# Exploring a minibinder against a NUDIX domain protein

The starting design was a three-helix minibinder of 68 residues, set against a NUDIX domain-containing protein from Erythrobacteraceae.

Target: MLRLIPASLHRRGYRLAHAVRKVWWRLARPRLNGCAIVASDIEGRLLLVRQSYGAGSWCFPTGGIRRGEDPEAAARRELREETGCEAHAMTLLGVQDDVLHGALHRVHVFATRISDTPRPDMREIIEARLFPPHSLPEPLSERTRRRLALWRERS

Starting binder: SLEEEIDAEILKMAYEHLMGLIDKYGHQLDPKRVAIARRLIEEAFAKAKNPEEAEKGMDAVDEALHQL

Folding the sequences together gives this model.
Amino acid sequence: MLRLIPASLHRRGYRLAHAVRKVWWRLARPRLNGCAIVASDIEGRLLLVRQSYGAGSWCFPTGGIRRGEDPEAAARRELREETGCEAHAMTLLGVQDDVLHGALHRVHVFATRISDTPRPDMREIIEARLFPPHSLPEPLSERTRRRLALWRERS
Amino acid sequence: SLEEEIDAEILKMAYEHLMGLIDKYGHQLDPKRVAIARRLIEEAFAKAKNPEEAEKGMDAVDEALHQL
Repeated sequence: MLRLIPASLHRRGYRLAHAVRKVWWRLARPRLNGCAIVASDIEGRLLLVRQSYGAGSWCFPTGGIRRGEDPEAAARRELREETGCEAHAMTLLGVQDDVLHGALHRVHVFATRISDTPRPDMREIIEARLFPPHSLPEPLSERTRRRLALWRERS
Repeated sequence: SLEEEIDAEILKMAYEHLMGLIDKYGHQLDPKRVAIARRLIEEAFAKAKNPEEAEKGMDAVDEALHQL
């Protein structure tokens, strides 16, 4: 897309994106709270999803924690909403900080087992698939790699 | 025109991205601030004829939210 657009139009798009980011920063202060779920099946395959927006990279299911919502409850809800999968026992692996479009983002990373066949919600998630842990799709973002490393260290 | 078509796509992408973030993460934020932001963003993008006007609209939204 961008390669087919003149430089002056790229600049206008960039300026708008920056102004949008400022509004997002204003709303998201001081920090967003979220969860990410490393779900595996009985064969040890990992559940990854692709979002309909952003870079479209494969990543672990993730989402926001609602006001007053327990992080584990949020993780179960997000997994079910995005993929139709019900989590078994969940284990908190750790907390990782990252940046979501300029806003600080504290992510509670959980591990769980699933036995369902994943089904994308086709609204936010356009693909949901199980991958062998040593044959994961490329590319993976730095934040996805950090979550994968955490899971490998604690599993 | 091609430029107008590209401008419309830039506006649509920016609007949908910002509203998508609010939809996904907004439930942990102050509901009154979120409601005001949604309305102001909607008004700004409804008025904007091109990305420059939307940029100025977003600056005004930022200022309005700052003063709450």

The binder's first and third helices lay along the target's helical stretch from Leu9 to Leu27. At the end of the first helix, binder Lys24, Tyr25 and Gln28 reached toward the target's strands. All structures and outcomes here were computed rather than measured. Each step changed the current lead, the best design up to that point.

## Step 1: Tyrosine in place of Asp7, methionine in place of Ile22

Binder Asp7 formed a salt bridge with target Arg12, and Ile22 rested on target Trp24 and Leu27. With these substitutions, the target was predicted to find the binder an unchanged partner. Tyrosine hydrogen-bonded to Arg12 and met target Leu9, perhaps making up for the bridge, while methionine kept only Leu27.

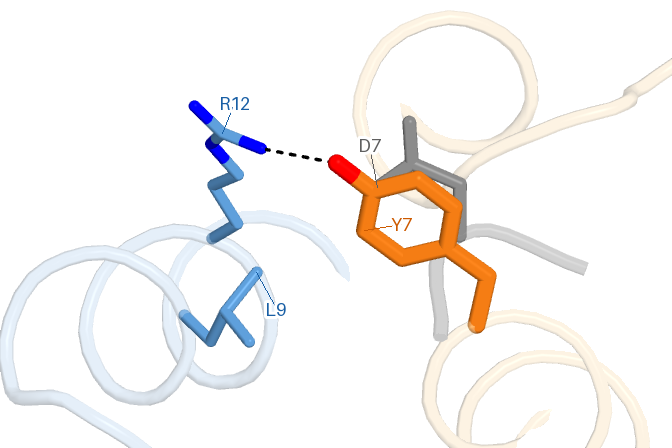
Tyrosine in place of Asp7 near target Leu9 and Arg12, with the old side chain gray, the new one orange and target residues blue. Here and below, any dashes link polar atoms that lie close in one sampled model; a bond that most other predictions lack is treated as absent in the text.

## Step 2: Lysine in place of Leu11, leucine in place of Glu55

Binder Leu11 grazed target Leu16, while Glu55 lay against target Arg15 and Leu16. The computed verdict was neutral. Lysine stayed peripheral and leucine kept both neighbors, suggesting that position 55 could pack without a charge.

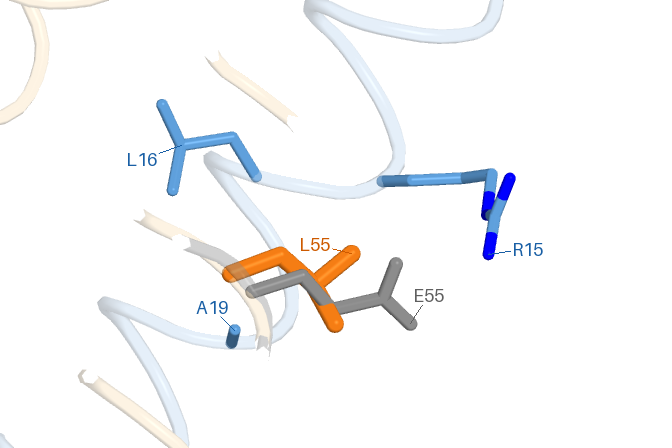
Leucine in place of Glu55, with target Arg15, Leu16 and Ala19.

## Step 3: Serine in place of His17, tryptophan in place of Asp30

Binder His17 packed against and hydrogen-bonded to target His101; Asp30 brushed target Arg67. The forecast for binding was no change. Neither newcomer held a steady contact, but the binder shifted, and new contacts, including binder Leu29 against target Trp24, may have compensated.

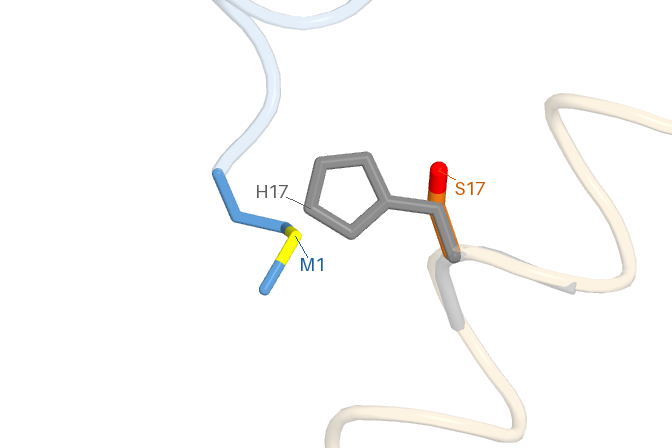
Serine in place of His17 near target Met1, with the old binder overlaid on the new pose.

## Step 4: Glutamate in place of Gln28, glutamine in place of His66

Binder Gln28 hydrogen-bonded to the backbone of target Asn33 and Ile65, and His66 leaned on target Arg26. The pair appeared to have no effect on predicted binding. Glutamate, lacking an amide donor, lost its hold, while Gln66 stayed on Arg26. A new salt bridge from binder Glu55 to target Arg15 may have offset the loss.

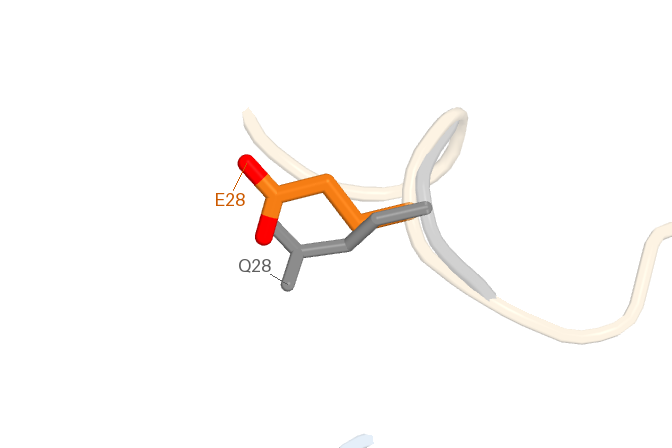
Glutamate in place of Gln28, with the old binder overlaid on the new pose and no target residue close enough to draw.

## Step 5: Glycine in place of Ala14, valine in place of Leu21

Binder Ala14 touched target Leu16, and Leu21 nestled among target Trp24, Leu100 and His101. The modelled binder was a comparable hit to the current lead. Glycine only skimmed target Val20. Valine lost Leu100 but kept both rings, which was apparently enough.

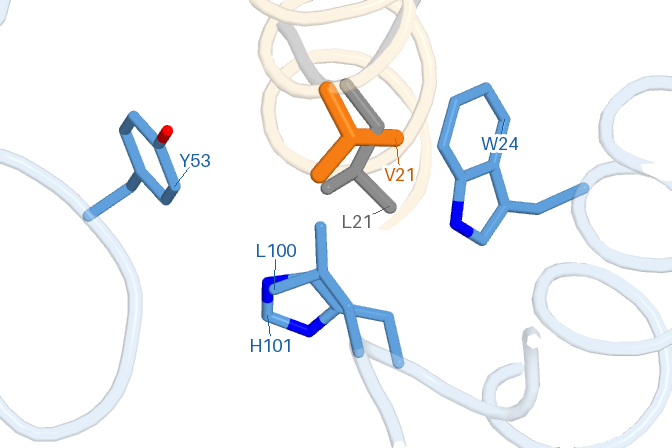
Valine in place of Leu21, with target Trp24, Tyr53, Leu100 and His101.

## Step 6: Methionine in place of Leu11, isoleucine in place of Glu52

Binder Leu11 and Glu52 had only glancing contact with target Leu16 and Arg12, respectively. This form was predicted to perform on a par with the current lead. Isoleucine settled against Arg12 and methionine remained marginal, so both positions probably contributed little.

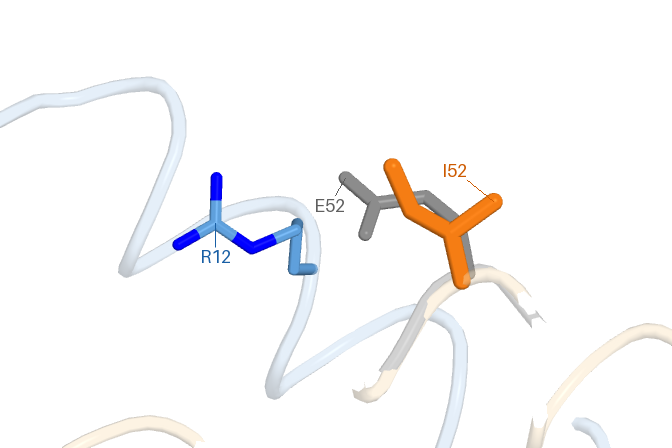
Isoleucine in place of Glu52, beside target Arg12.

## Step 7: Tryptophan in place of Leu21, glutamine in place of Leu29

Binder Leu21 sat by target Trp24, Leu100 and His101, and Leu29 by target Leu27. The target was expected to hold this partner about as tightly as before. Tryptophan added target Val20 and Arg21 and hydrogen-bonded to His101; glutamine kept Leu27. However, binder His17 lost His101, possibly cancelling any benefit.

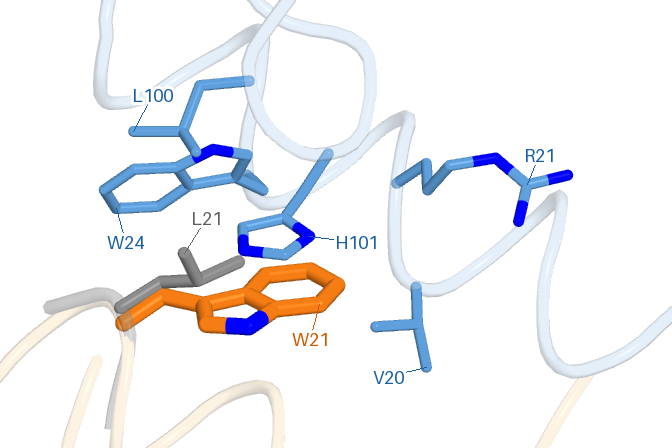
Tryptophan in place of Leu21, with target Val20, Arg21, Trp24, Leu100 and His101.

## Step 8: Leucine in place of Gln28, tryptophan in place of Glu52

Binder Gln28 bonded to the target's backbone and packed against target Leu32, Asn33 and Arg66, while Glu52 skirted target Arg12. The predicted verdict was neither gain nor loss. Leucine made no lasting contact and tryptophan stayed at the edge. As in step 4, Gln28 seemed dispensable, perhaps because binder Leu18 and Leu29 found additional packing.

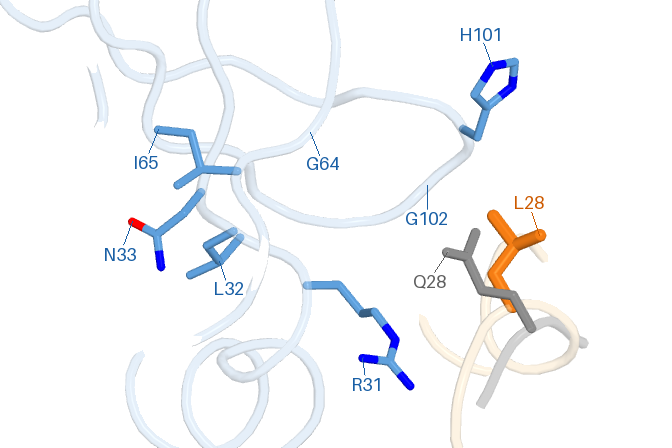
Leucine in place of Gln28, with target residues including Leu32, Asn33 and Ile65.

## Step 9: Alanine in place of Phe45, phenylalanine in place of Leu65

Binder Phe45 covered target Leu16, and Leu65 met target Arg26 and Leu27. The forecast was a severe impairment of binding. No reliable pose emerged. Removing one ring may have left a cavity, or adding the other may have caused crowding.

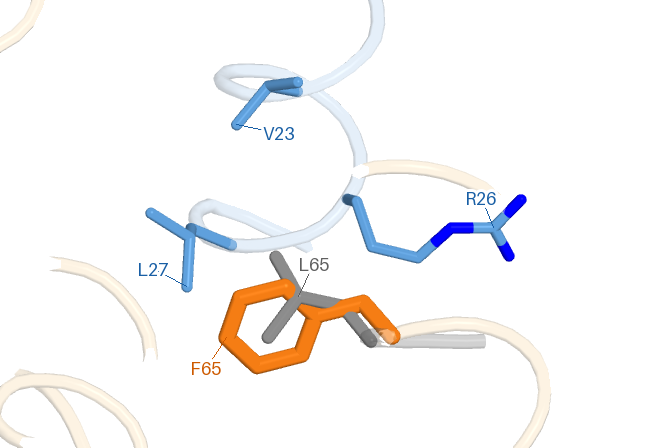
Phenylalanine in place of Leu65, overlaid on the earlier pose with target Val23, Arg26 and Leu27.

## Step 10: Asparagine in place of Asp59, glutamine in place of His66

Binder Asp59 formed a salt bridge with target Lys22, and His66 lay on target Arg26. The substitutions appeared to improve predicted binding, and both were carried forward. Asparagine hydrogen-bonded to Lys22, and glutamine remained on Arg26. Neutral amides evidently could serve beside these basic residues, though the contacts did not explain the gain.

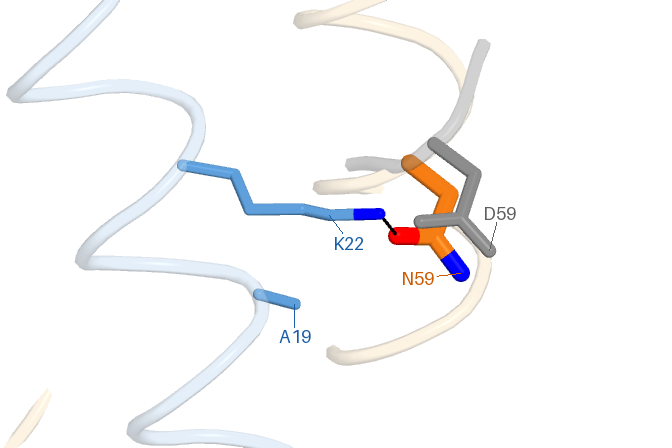
Asparagine in place of Asp59, with target Ala19 and Lys22.

## Step 11: Glutamate in place of His17, histidine in place of Gln66

In the current lead, binder His17 touched target Tyr53, Gly54 and His101, and Gln66 touched target Arg26. The variant was a weaker predicted hit. Glutamate kept the hydrogen bond to His101 but lost Tyr53 and Gly54, while histidine added a bond to Arg26. A charge beside aromatic rings may have been costly, or undoing Gln66 may have been.

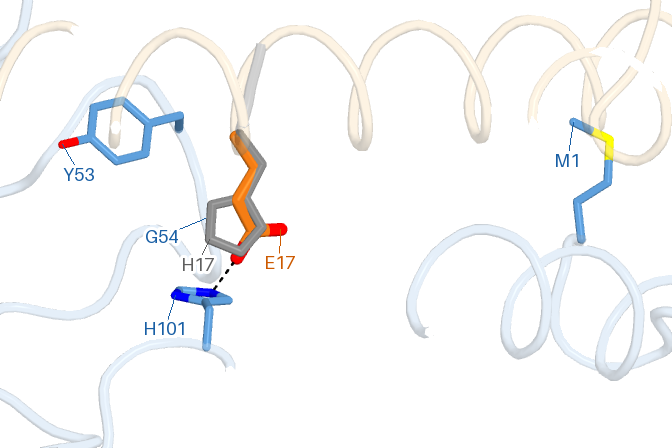
Glutamate in place of His17, with target Met1, Tyr53, Gly54 and His101.

## Step 12: Glutamine in place of Ala14, glutamate in place of Arg33

Binder Ala14 contacted target Leu16, and Arg33 hydrogen-bonded to the backbone of target Arg26. This form was computed to perform far worse than the current lead. Its placement was uncertain. Glutamate cannot donate arginine's hydrogen bond, a plausible cause, although glutamine could have contributed.

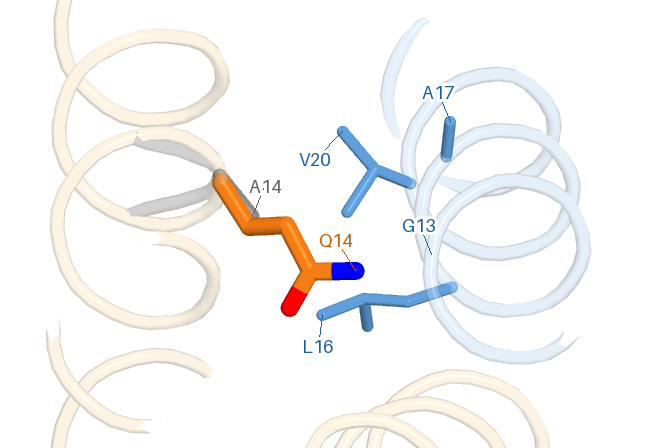
Glutamine in place of Ala14, overlaid on the earlier pose with target Gly13, Leu16, Ala17 and Val20.

## Step 13: Threonine in place of Ile22, glutamine in place of Val61

Binder Ile22 rested on target Trp24 and Leu27, and Val61 on target Val23. The target was predicted to find this a much looser partner. There was no dependable pose, probably because polar groups had been introduced against a greasy surface. Nonpolar methionine had been tolerated at position 22.

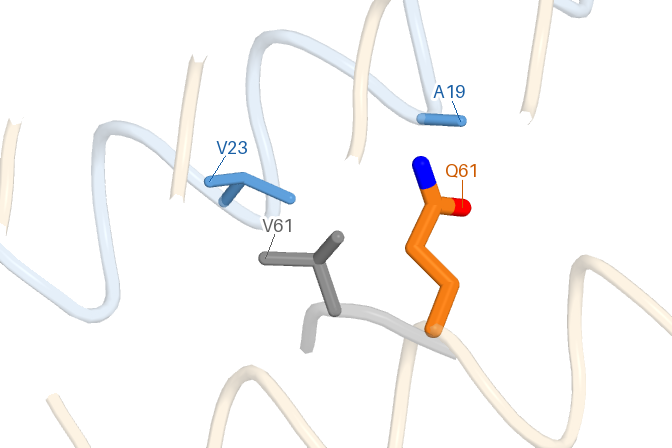
Glutamine in place of Val61, overlaid on the earlier pose with target Ala19 and Val23.

## Step 14: Tyrosine in place of Leu21, tryptophan in place of Tyr25

Binder Leu21 and Tyr25 shared target Trp24 and Leu100, with Tyr25 also meeting target Leu32, Gly63, Gly64 and His105. The computed verdict was a loss. Tryptophan kept those neighbors, but Tyr21 lost Leu100, and binder His17 left target Tyr53 and His101. Since position 21 had accepted tryptophan, enlarging both residues together may have been the problem.

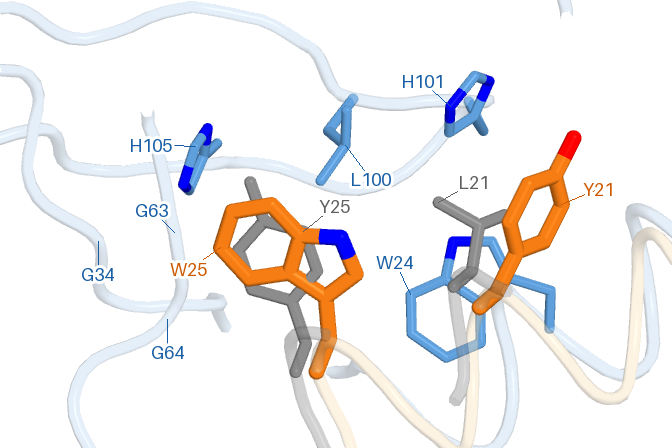
Tyrosine in place of Leu21 and tryptophan in place of Tyr25, with target residues including Trp24, Leu100, His101 and His105.

## Step 15: Arginine in place of Ala14, methionine in place of His17

Binder Ala14 reached only target Leu16, while His17 met target Tyr53, Gly54 and His101. The forecast was an improvement in binding, and both substitutions joined the current lead. Arginine stretched across Leu16 and target Ala17, and methionine lay against Tyr53 and His101 without histidine's hydrogen bond. Long, flexible side chains may have fitted these surfaces better, though neither was tested alone.

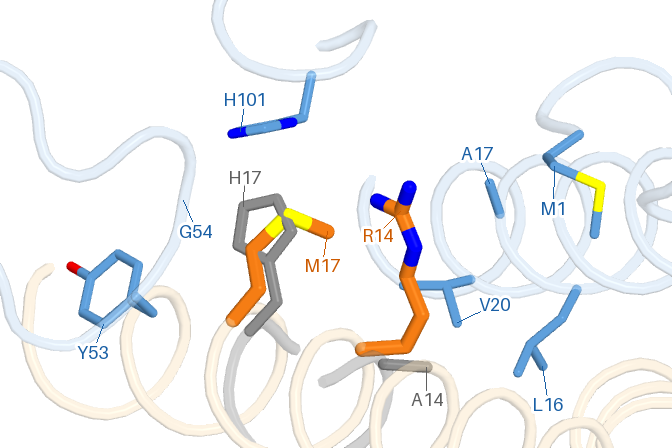
Arginine in place of Ala14 and methionine in place of His17, with target residues including Leu16, Ala17, Tyr53 and His101.

## Step 16: Methionine in place of Glu3, tryptophan in place of Gly20

Binder Glu3 now just brushed target Leu9, and Gly20 skimmed target Tyr53 and Glu124. Predicted binding appeared unaffected. Methionine stayed peripheral, while tryptophan packed against target Gln51 and Tyr53. Binder Tyr25 lost a hydrogen bond to target His105, possibly offsetting that packing.

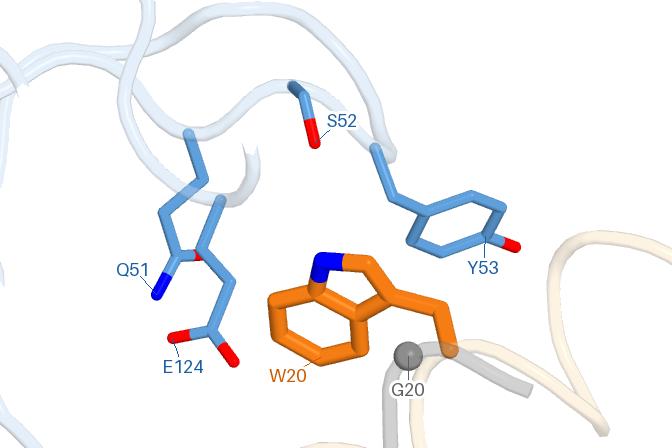
Tryptophan in place of Gly20, with target Gln51, Ser52, Tyr53 and Glu124.

## Step 17: Phenylalanine in place of Leu11, aspartate in place of Glu16

Binder Leu11 grazed target Leu16, and Glu16 grazed target Ser52 and Tyr53. The modelled binder was a similar hit to the current lead. Both replacements remained on the fringe, which likely explained the indifference.

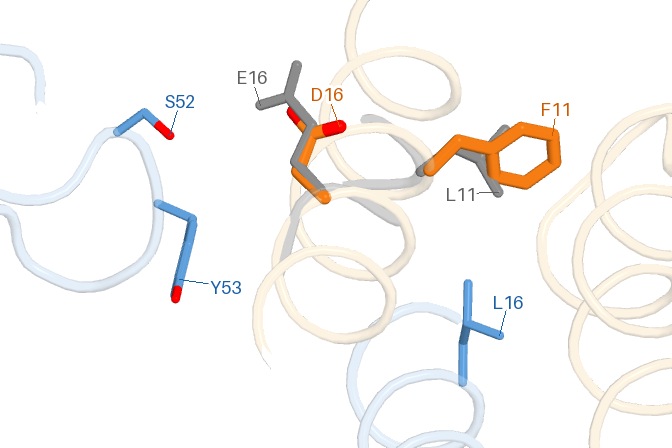
Phenylalanine in place of Leu11 and aspartate in place of Glu16, with target Leu16, Ser52 and Tyr53.

## Step 18: Valine in place of Glu16, glutamine in place of Pro31

Binder Glu16 lightly touched target Ser52 and Tyr53, as Pro31 did target Arg67. This form was predicted to outperform the current lead, and both substitutions were kept. Valine stayed marginal and glutamine had no stable contact, though binder Ile6 picked up target Ile5. The contacts offered no clear explanation.

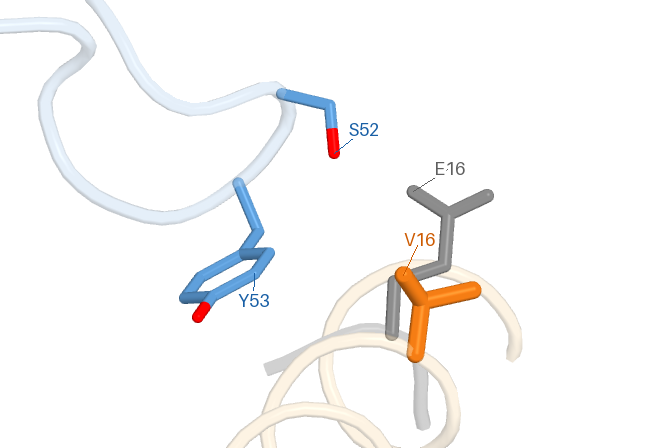
Valine in place of Glu16, with target Ser52 and Tyr53.

## Step 19: Glycine in place of Arg14, histidine in place of Gln66

Binder Arg14 spanned target Leu16 and Ala17, and Gln66 leaned on target Arg26. The target was expected to find this a looser partner. Glycine gave up that packing and only brushed target Val20, while histidine again hydrogen-bonded to Arg26. Losing arginine's reach plausibly hurt, but restoring histidine had also accompanied the decline in step 11.

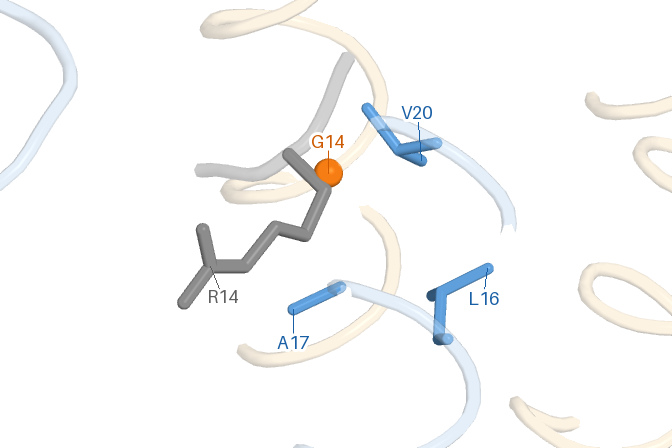
Glycine in place of Arg14, with target Leu16, Ala17 and Val20.

## The resulting design

The best design came from step 18 and carried Arg14, Val16, Met17, Gln31, Asn59 and Gln66. It had a confidently modelled interface and was predicted to bind far better than the starting design.

Final binder: SLEEEIDAEILKMRYVMLMGLIDKYGHQLDQKRVAIARRLIEEAFAKAKNPEEAEKGMNAVDEALQQL

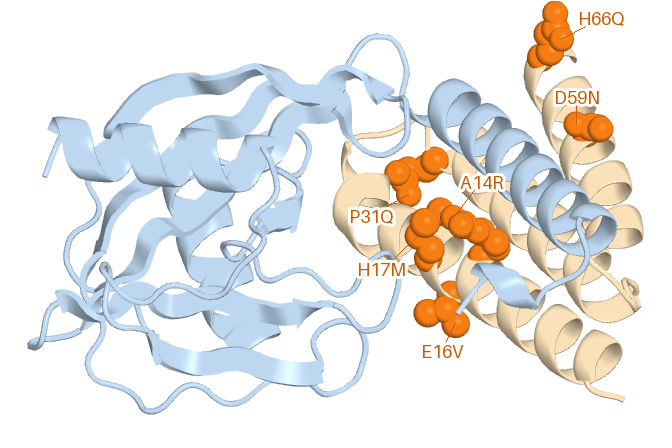
The final complex, with the target pale blue, the binder pale orange and side chains that differ from the start as orange spheres.

## What this target wants

The predictions favor a nonpolar face against target Leu16, Val20, Val23, Trp24 and Leu27, supplied by binder Leu18, Leu21, Ile22, Phe45, Met58, Val61 and Leu65. They also favor long side chains in the pairing of binder Arg14 and Met17, and the neutral amides Asn59 and Gln66 beside target Lys22 and Arg26.

Binder Tyr25 provided an aromatic ring against target Gly63, Gly64 and His105, and Arg33 donated a bond to the target's backbone. Binder Lys24 paired with target Glu82 and Glu124, and Asp62 with target Arg26, though neither was varied. Binder positions 11, 28 and 52 tolerated quite different side chains.

The modelled losses all came from paired substitutions, so the warnings apply to pairs. The predictions most strongly disfavor making binder positions 22 and 61 polar, shrinking Phe45 while enlarging Leu65, and reversing Arg33's charge alongside Gln14. They also weigh against enlarging positions 21 and 25 together, and against His66 combined with Glu17 or Gly14.